# Substitutions in a nanobody against methylmalonyl-CoA epimerase

The target, methylmalonyl-CoA epimerase from an unclassified Candidatus Tectomicrobia bacterium: MFKEVHHIGIAAADMEAALRLYVEGAGARLIGREPSRDGTMEIAMLWLGNAFLEILAPRQGESAIRKFIERRGEGLHHVAYEVADIEGEFARLKSAGCELIDEKPRPGAMGSTIAFLKPKSTGGVLWELVVPGAGERKG

The starting nanobody: QVQLQESGGGLVQPGGSLRLSCAASGSTFIFDLMGWYRQAPGKQRELVAAIIINGNPYYADSVKGRFTISRDNAKNTVYLQMNSLKPEDTAVYYCTAFSYRRRSEYWGQGTQVTVSS

Computed backbone of the complex, before any changes:
């Protein structure tokens, strides 16, 4: 079962504009910034009070986030739920008839492991399952 | 317990330079984010600069090109080099740090920077 909401994913056309809005406008803390694994988008992780915000912006070329913005506009993209056992939750939801976008859990931002479900199976909301990275970095 | 201690503030003339330092103590881990905020009298606290663990910085537009943030992860210390200082930079400067795993934010006590003739 899901432990908690880990982050809200936000689609933005321009990362710098989004960072100005959320960091300077809303007071969120920019804690991580990296390209996606396939290099097609930039991902920024922000902290605001009790949850993370994840900004997804396209890089040059084609990407899933660019297509999302072209079709749906900028805005809310997904909700990510923290889980303790992503392999077990993935298998459980698959067996319960949920349609999965990912065939298996995969690496995500900030050293996480993630899996997406199709919104058709989840009431129109793009669900992400996430195990946050163990990733305190040692000096 | 984690404590952040700022140093390097003071009085400087317009066009001058200062270097702020902030050392963290009481932590057995390296912070994902370290940074600087400032607050002038009668104004809200505002971001100056922040730097994530891999060295990638973020600057407020008002300080871009004049200020440089850096960090020494081995010492759990963040620095702010402030060049071409203006009277508008006068404020109390606060060090901040964030741990992703602990989901915790920490603040220093602040150091005064005054830019005047």

The target site comprised hydrophobic strand residues (I31, W47, F52), nearby charges (E4, R29, E82), a helix bearing L19, V23 and E24, and the C-terminal tail, P132 to G139. Both chains are numbered sequentially, without an antibody scheme.

All structures and outcomes were computed, not measured. Each mutant was built on, and compared with, the best design so far, called the parent.

## N56P+F98W+S99N

Binder F98 lay against target I31, W47 and F52, while binder N56 grazed target R33 and binder S99 had no steady partner. With these substitutions applied, predicted binding was greatly reduced. No reliable pose emerged. Tryptophan may have crowded the hydrophobic patch, or proline distorted CDR2.

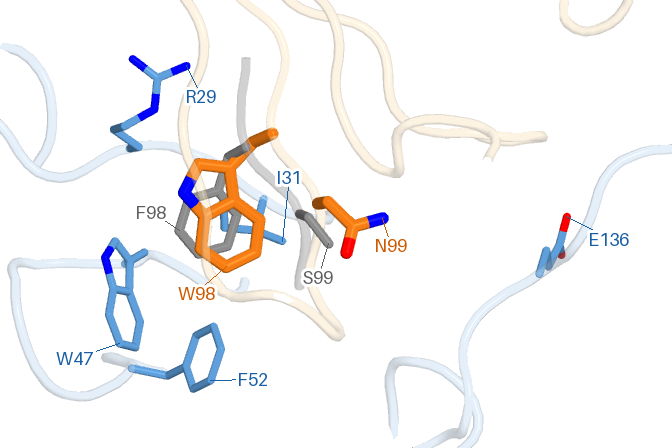
F98W+S99N, with old side chains gray and new ones orange, beside target R29, I31, W47, F52 and E136 in blue. Dashes in these pictures mark polar contacts in a single prediction; the text counts only contacts that most of the models share.

## F29Y+I52K+R101T

Target E136 touched binder F29 and formed a salt bridge with binder R101; binder I52 covered target I31 to R33. When this mutant was modeled, the complex was strongly destabilized. Its placement was uncertain, but lysine near target R33 could have been repelled.

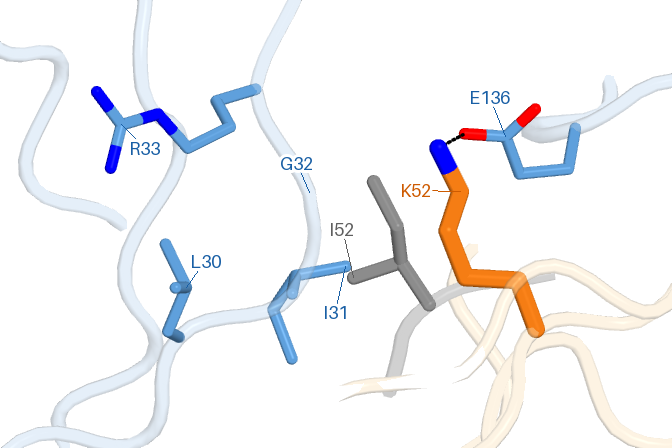
I52K with target L30 to R33 and E136.

## I52E+I53D+Y58E

Acids replaced three CDR2 residues: I52 on the target strand, I53 against target R137, and Y58, which lay on the helix and hydrogen-bonded to target E24. Predicted affinity sank far below the parent's, with no dependable pose. Stripping water from carboxylates near nonpolar surfaces was probably costly.

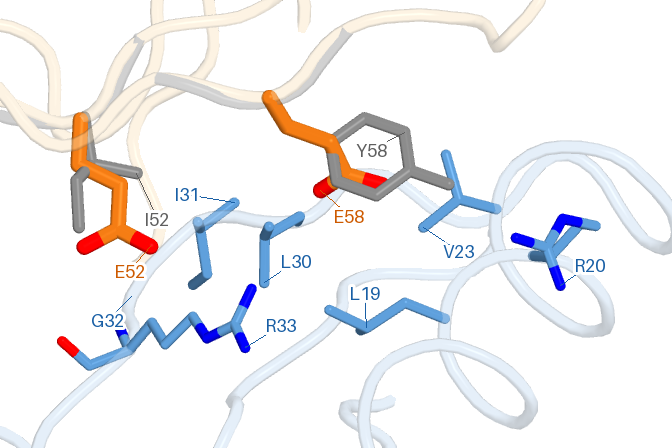
I52E+Y58E overlaid on the parent's pose, with target L19, R20, V23 and L30 to R33.

## I53Y+Y58W+F98S

The binder's contacts with target R137 (I53) and the helix (Y58) grew bulkier, while F98, over the hydrophobic patch, became serine. With these changes, expected binding was much weaker. The nanobody could not be placed confidently; losing the F98 ring was one plausible cause.

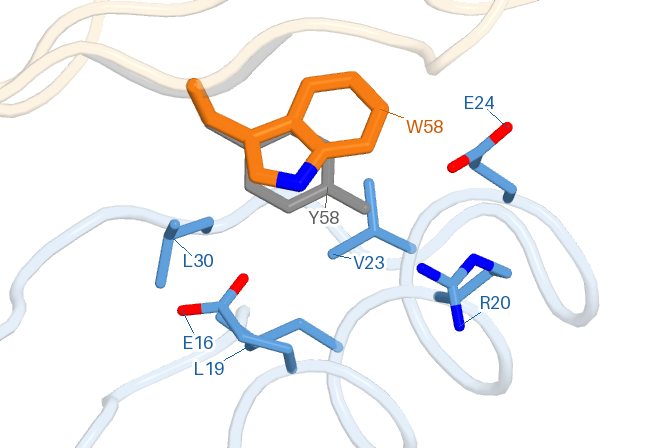
Y58W overlaid on the parent's pose, with target L19, R20, V23, E24 and L30.

## L33I+R102S

Binder L33 rested on target R29 to I31, and binder R102 paired with target E136. When the mutant was modeled, the complex was destabilized. Isoleucine no longer reached target R29, serine found no steady partner, and packing on target R137 was lost. The missing salt bridge may have contributed.

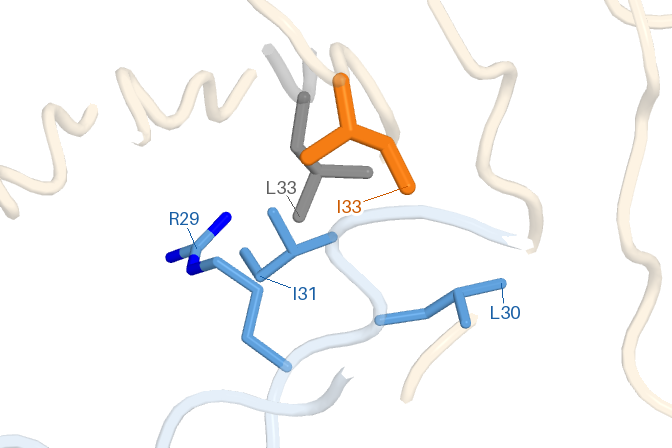
L33I with target R29, L30 and I31.

## F29Q+F98L+R103W

Binder F29 touched target E136. Binder F98 and R103 shared target W47 and F52, and the arginine also formed salt bridges with target E4 and E82. Computed affinity fell far below the parent's. No trustworthy pose remained, perhaps because two aromatic contacts and both bridges were disturbed together.

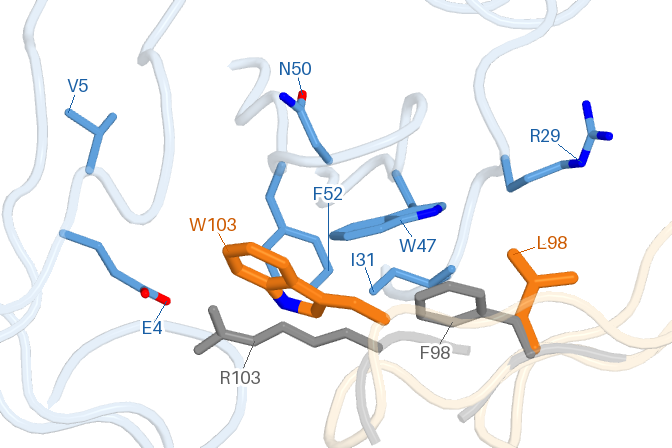
F98L+R103W overlaid on the parent's pose, with target E4, I31, W47 and F52.

## I52S+I53D+R101K

The binder's isoleucines on the target strand and tail became polar, and lysine replaced an arginine paired with target E136. With these substitutions, predicted binding dropped sharply and the pose was unresolved. Since lysine preserved the charge, lost CDR2 packing seemed the likelier cause.

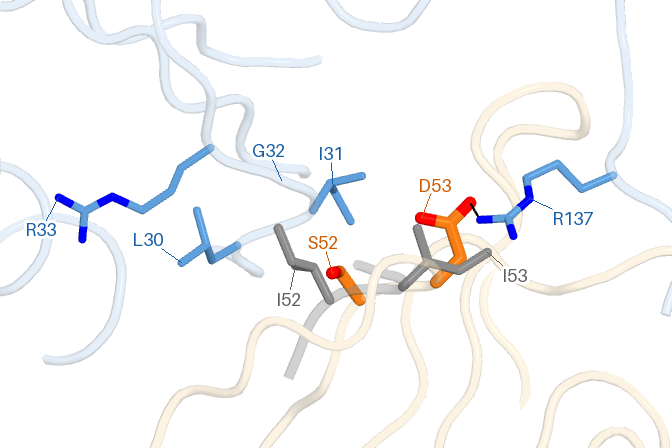
I52S+I53D with target L30 to R33 and R137.

## R101K+R103W+E105Y

All three binder residues formed salt bridges: R101 with target E136, R103 with target E4 and E82, and E105 with target R29. The modeled complex was severely destabilized and had no credible pose. The aromatics presumably could not compensate for the missing charge pairs.

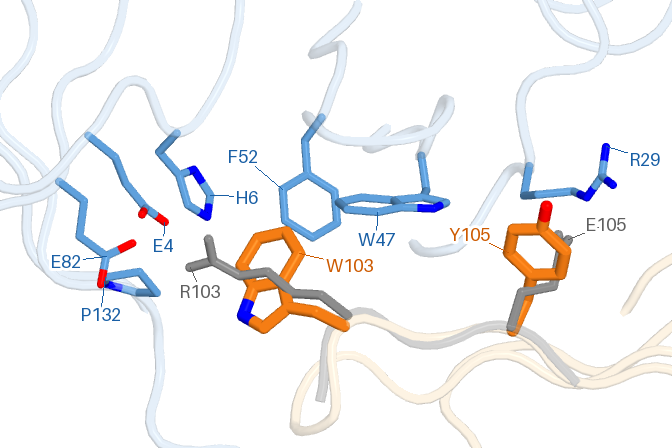
R103W+E105Y overlaid on the parent's pose, with target E4, R29, W47, F52 and E82.

## L33A+Y58A

Alanine replaced binder L33, on target R29 to I31, and binder Y58, on the helix. Predicted affinity rose above the parent's, and this mutant became the new parent.

Binder A33 retained only target I31, and A58 lost the helix. However, binder D32 now reached target I31, while binder T96 and F98 reached target R29. Smaller side chains may have let the nanobody settle closer to the strand, although neither substitution was tested alone.

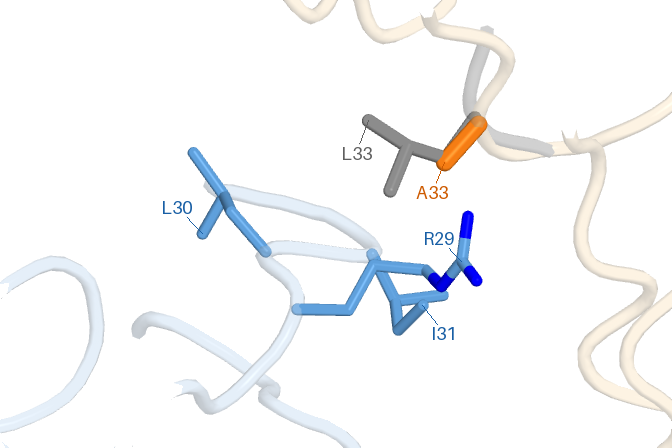
L33A with target R29, L30 and I31.

## I52T+A58Y+S99R

Binder I52 now spanned target L30 to R33, binder A58 had no steady contact, and binder S99 brushed target E136. With the three substitutions applied, predicted binding was enhanced, and all were carried forward.

Threonine kept target L30 and G32, the restored tyrosine regained the helix and its hydrogen bond to target E24, and arginine found no lasting partner. Binder N54 and N56 gained hydrogen bonds to target E136 and the R33 backbone, respectively. A better-seated CDR2 was a likely explanation, suggesting that the previous gain had not required removing tyrosine.

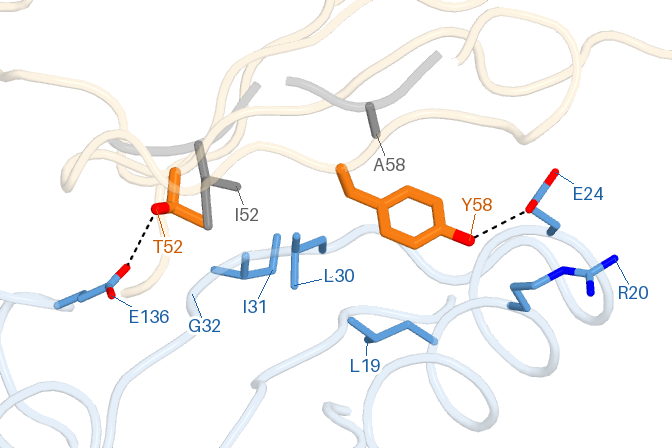
I52T+A58Y with target L19, R20, E24 and L30 to G32.

## R101K+R103L

In this parent, binder R101 hydrogen-bonded to the target P132 backbone, and binder R103 still bridged target E4 and E82. When the pair was modeled, the complex was destabilized. Lysine lay against target E136. Leucine kept target W47 and F52 but lost both bridges, suggesting that packing alone was insufficient there.

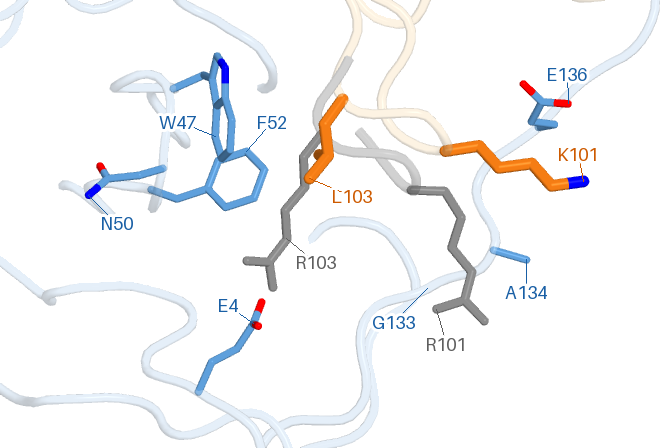
R101K+R103L with target E4, W47, F52 and E136.

## D32H+I53L+Y58L

Binder D32 skimmed target I31 and the tail, binder I53 touched target E136, and binder Y58 held the helix. Expected affinity sank far below the parent's. Leucine could not hydrogen-bond to target E24, but alanine had been tolerated there, and without a reliable pose the loss remained unexplained.

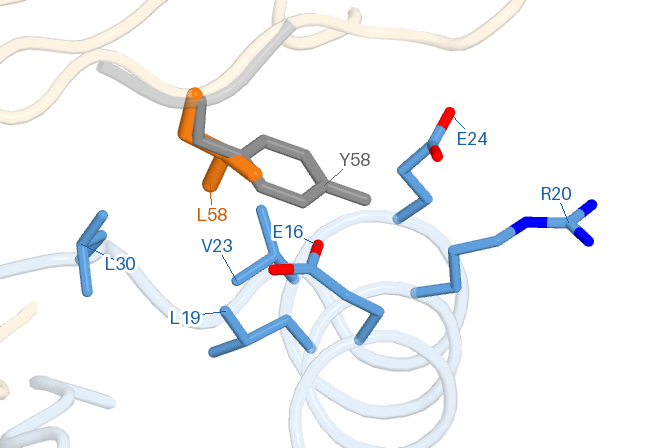
Y58L overlaid on the parent's pose, with target L19, R20, V23, E24 and L30.

## T96I+Y100R

Binder T96 hydrogen-bonded to target R29; binder Y100 did so to target H6 while nestling against target I31, F52 and M110. With both replaced, predicted binding was greatly reduced.

Isoleucine still touched target R29, without the hydrogen bond. Arginine kept target I31 and F52 and bonded to the M110 backbone, but lost H6. Exchanging a ring for a charge in this largely nonpolar spot was probably unfavorable.

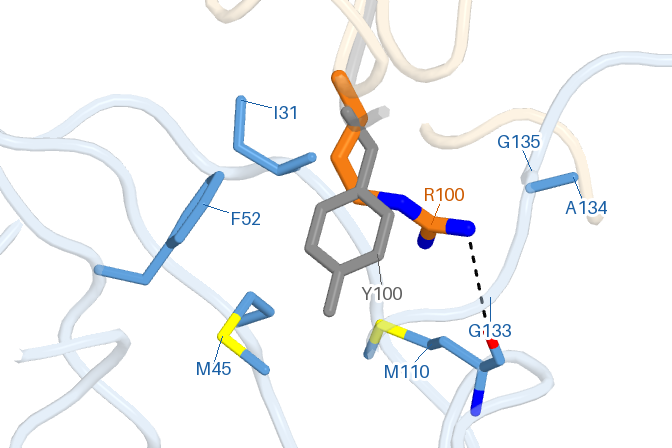
Y100R with target I31, M45, F52 and M110.

## I53F+T96V+R101E

Binder I53, T96 and R101 contacted target E136, R29 and P132, respectively. When this mutant was modeled, stability was about unchanged, and the parent was retained. Phenylalanine met target K138, while valine and glutamate made no steady contacts. New packing by binder Y37 and L47 may have offset those losses.

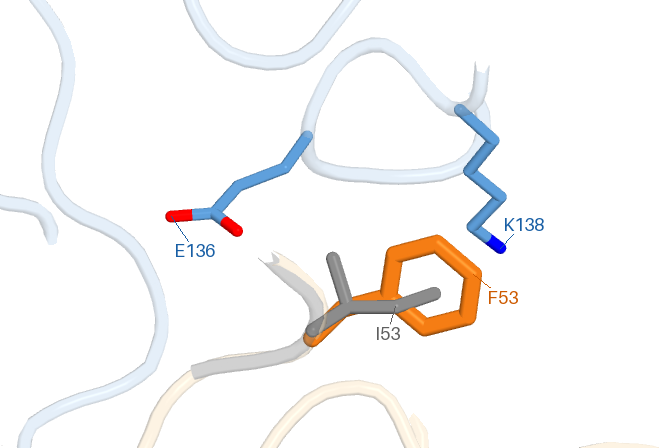
I53F with target E136 and K138.

## I53F+R99N+R103K

Binder I53 touched target E136, binder R99 had no steady partner, and binder R103 bridged target E4 and E82. Predicted affinity rose above the parent's, and the mutant was kept.

Lysine preserved both bridges and the packing on target W47 and F52. Phenylalanine lay against target R137, asparagine grazed target E136, and binder I30 gained a backbone-to-backbone hydrogen bond with target R137. A firmer hold on the tail was the likely benefit, though no single substitution could be credited.

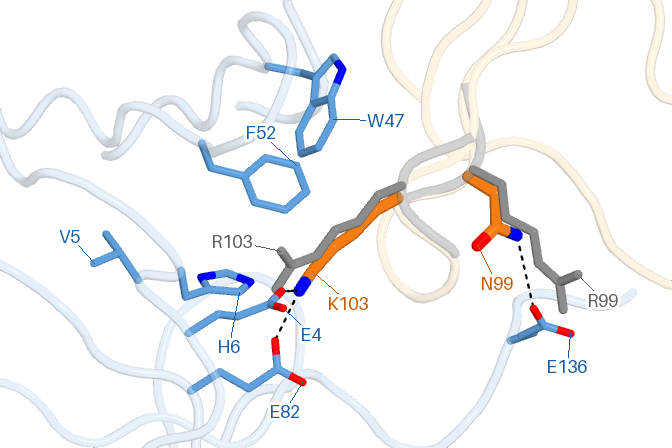
R99N+R103K with target E4, W47, F52, E82 and E136.

## What the predictions favored

The best design carried L33A+I52T+I53F+S99N+R103K and was predicted to bind far better than the starting nanobody.

Its sequence: QVQLQESGGGLVQPGGSLRLSCAASGSTFIFDAMGWYRQAPGKQRELVAAITFNGNPYYADSVKGRFTISRDNAKNTVYLQMNSLKPEDTAVYYCTAFNYRRKSEYWGQGTQVTVSS

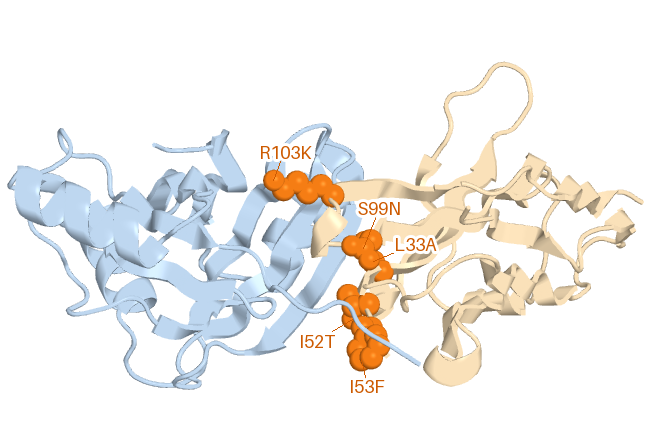
The final complex, with the target pale blue, the binder pale orange and side chains differing from the start as orange spheres.

The predictions favored a CDR3 with aromatic F98 and Y100 over target I31 and F52. They also favored lysine or arginine at binder position 103, combining a hydrocarbon stem with a charge for target E4 and E82. Binder R102 and E105 kept their salt bridges with target E136 and R29.

Around this core, the preferred binder placed small A33 and T52 on the strand, Y58 on the helix, and F29, I30 and F53 along the tail. The predictions argued against charges at binder positions 52 and 100, aspartate at 53, uncharged residues at 103, and replacing F98. Because every mutant combined substitutions, these position-by-position preferences remained inferences.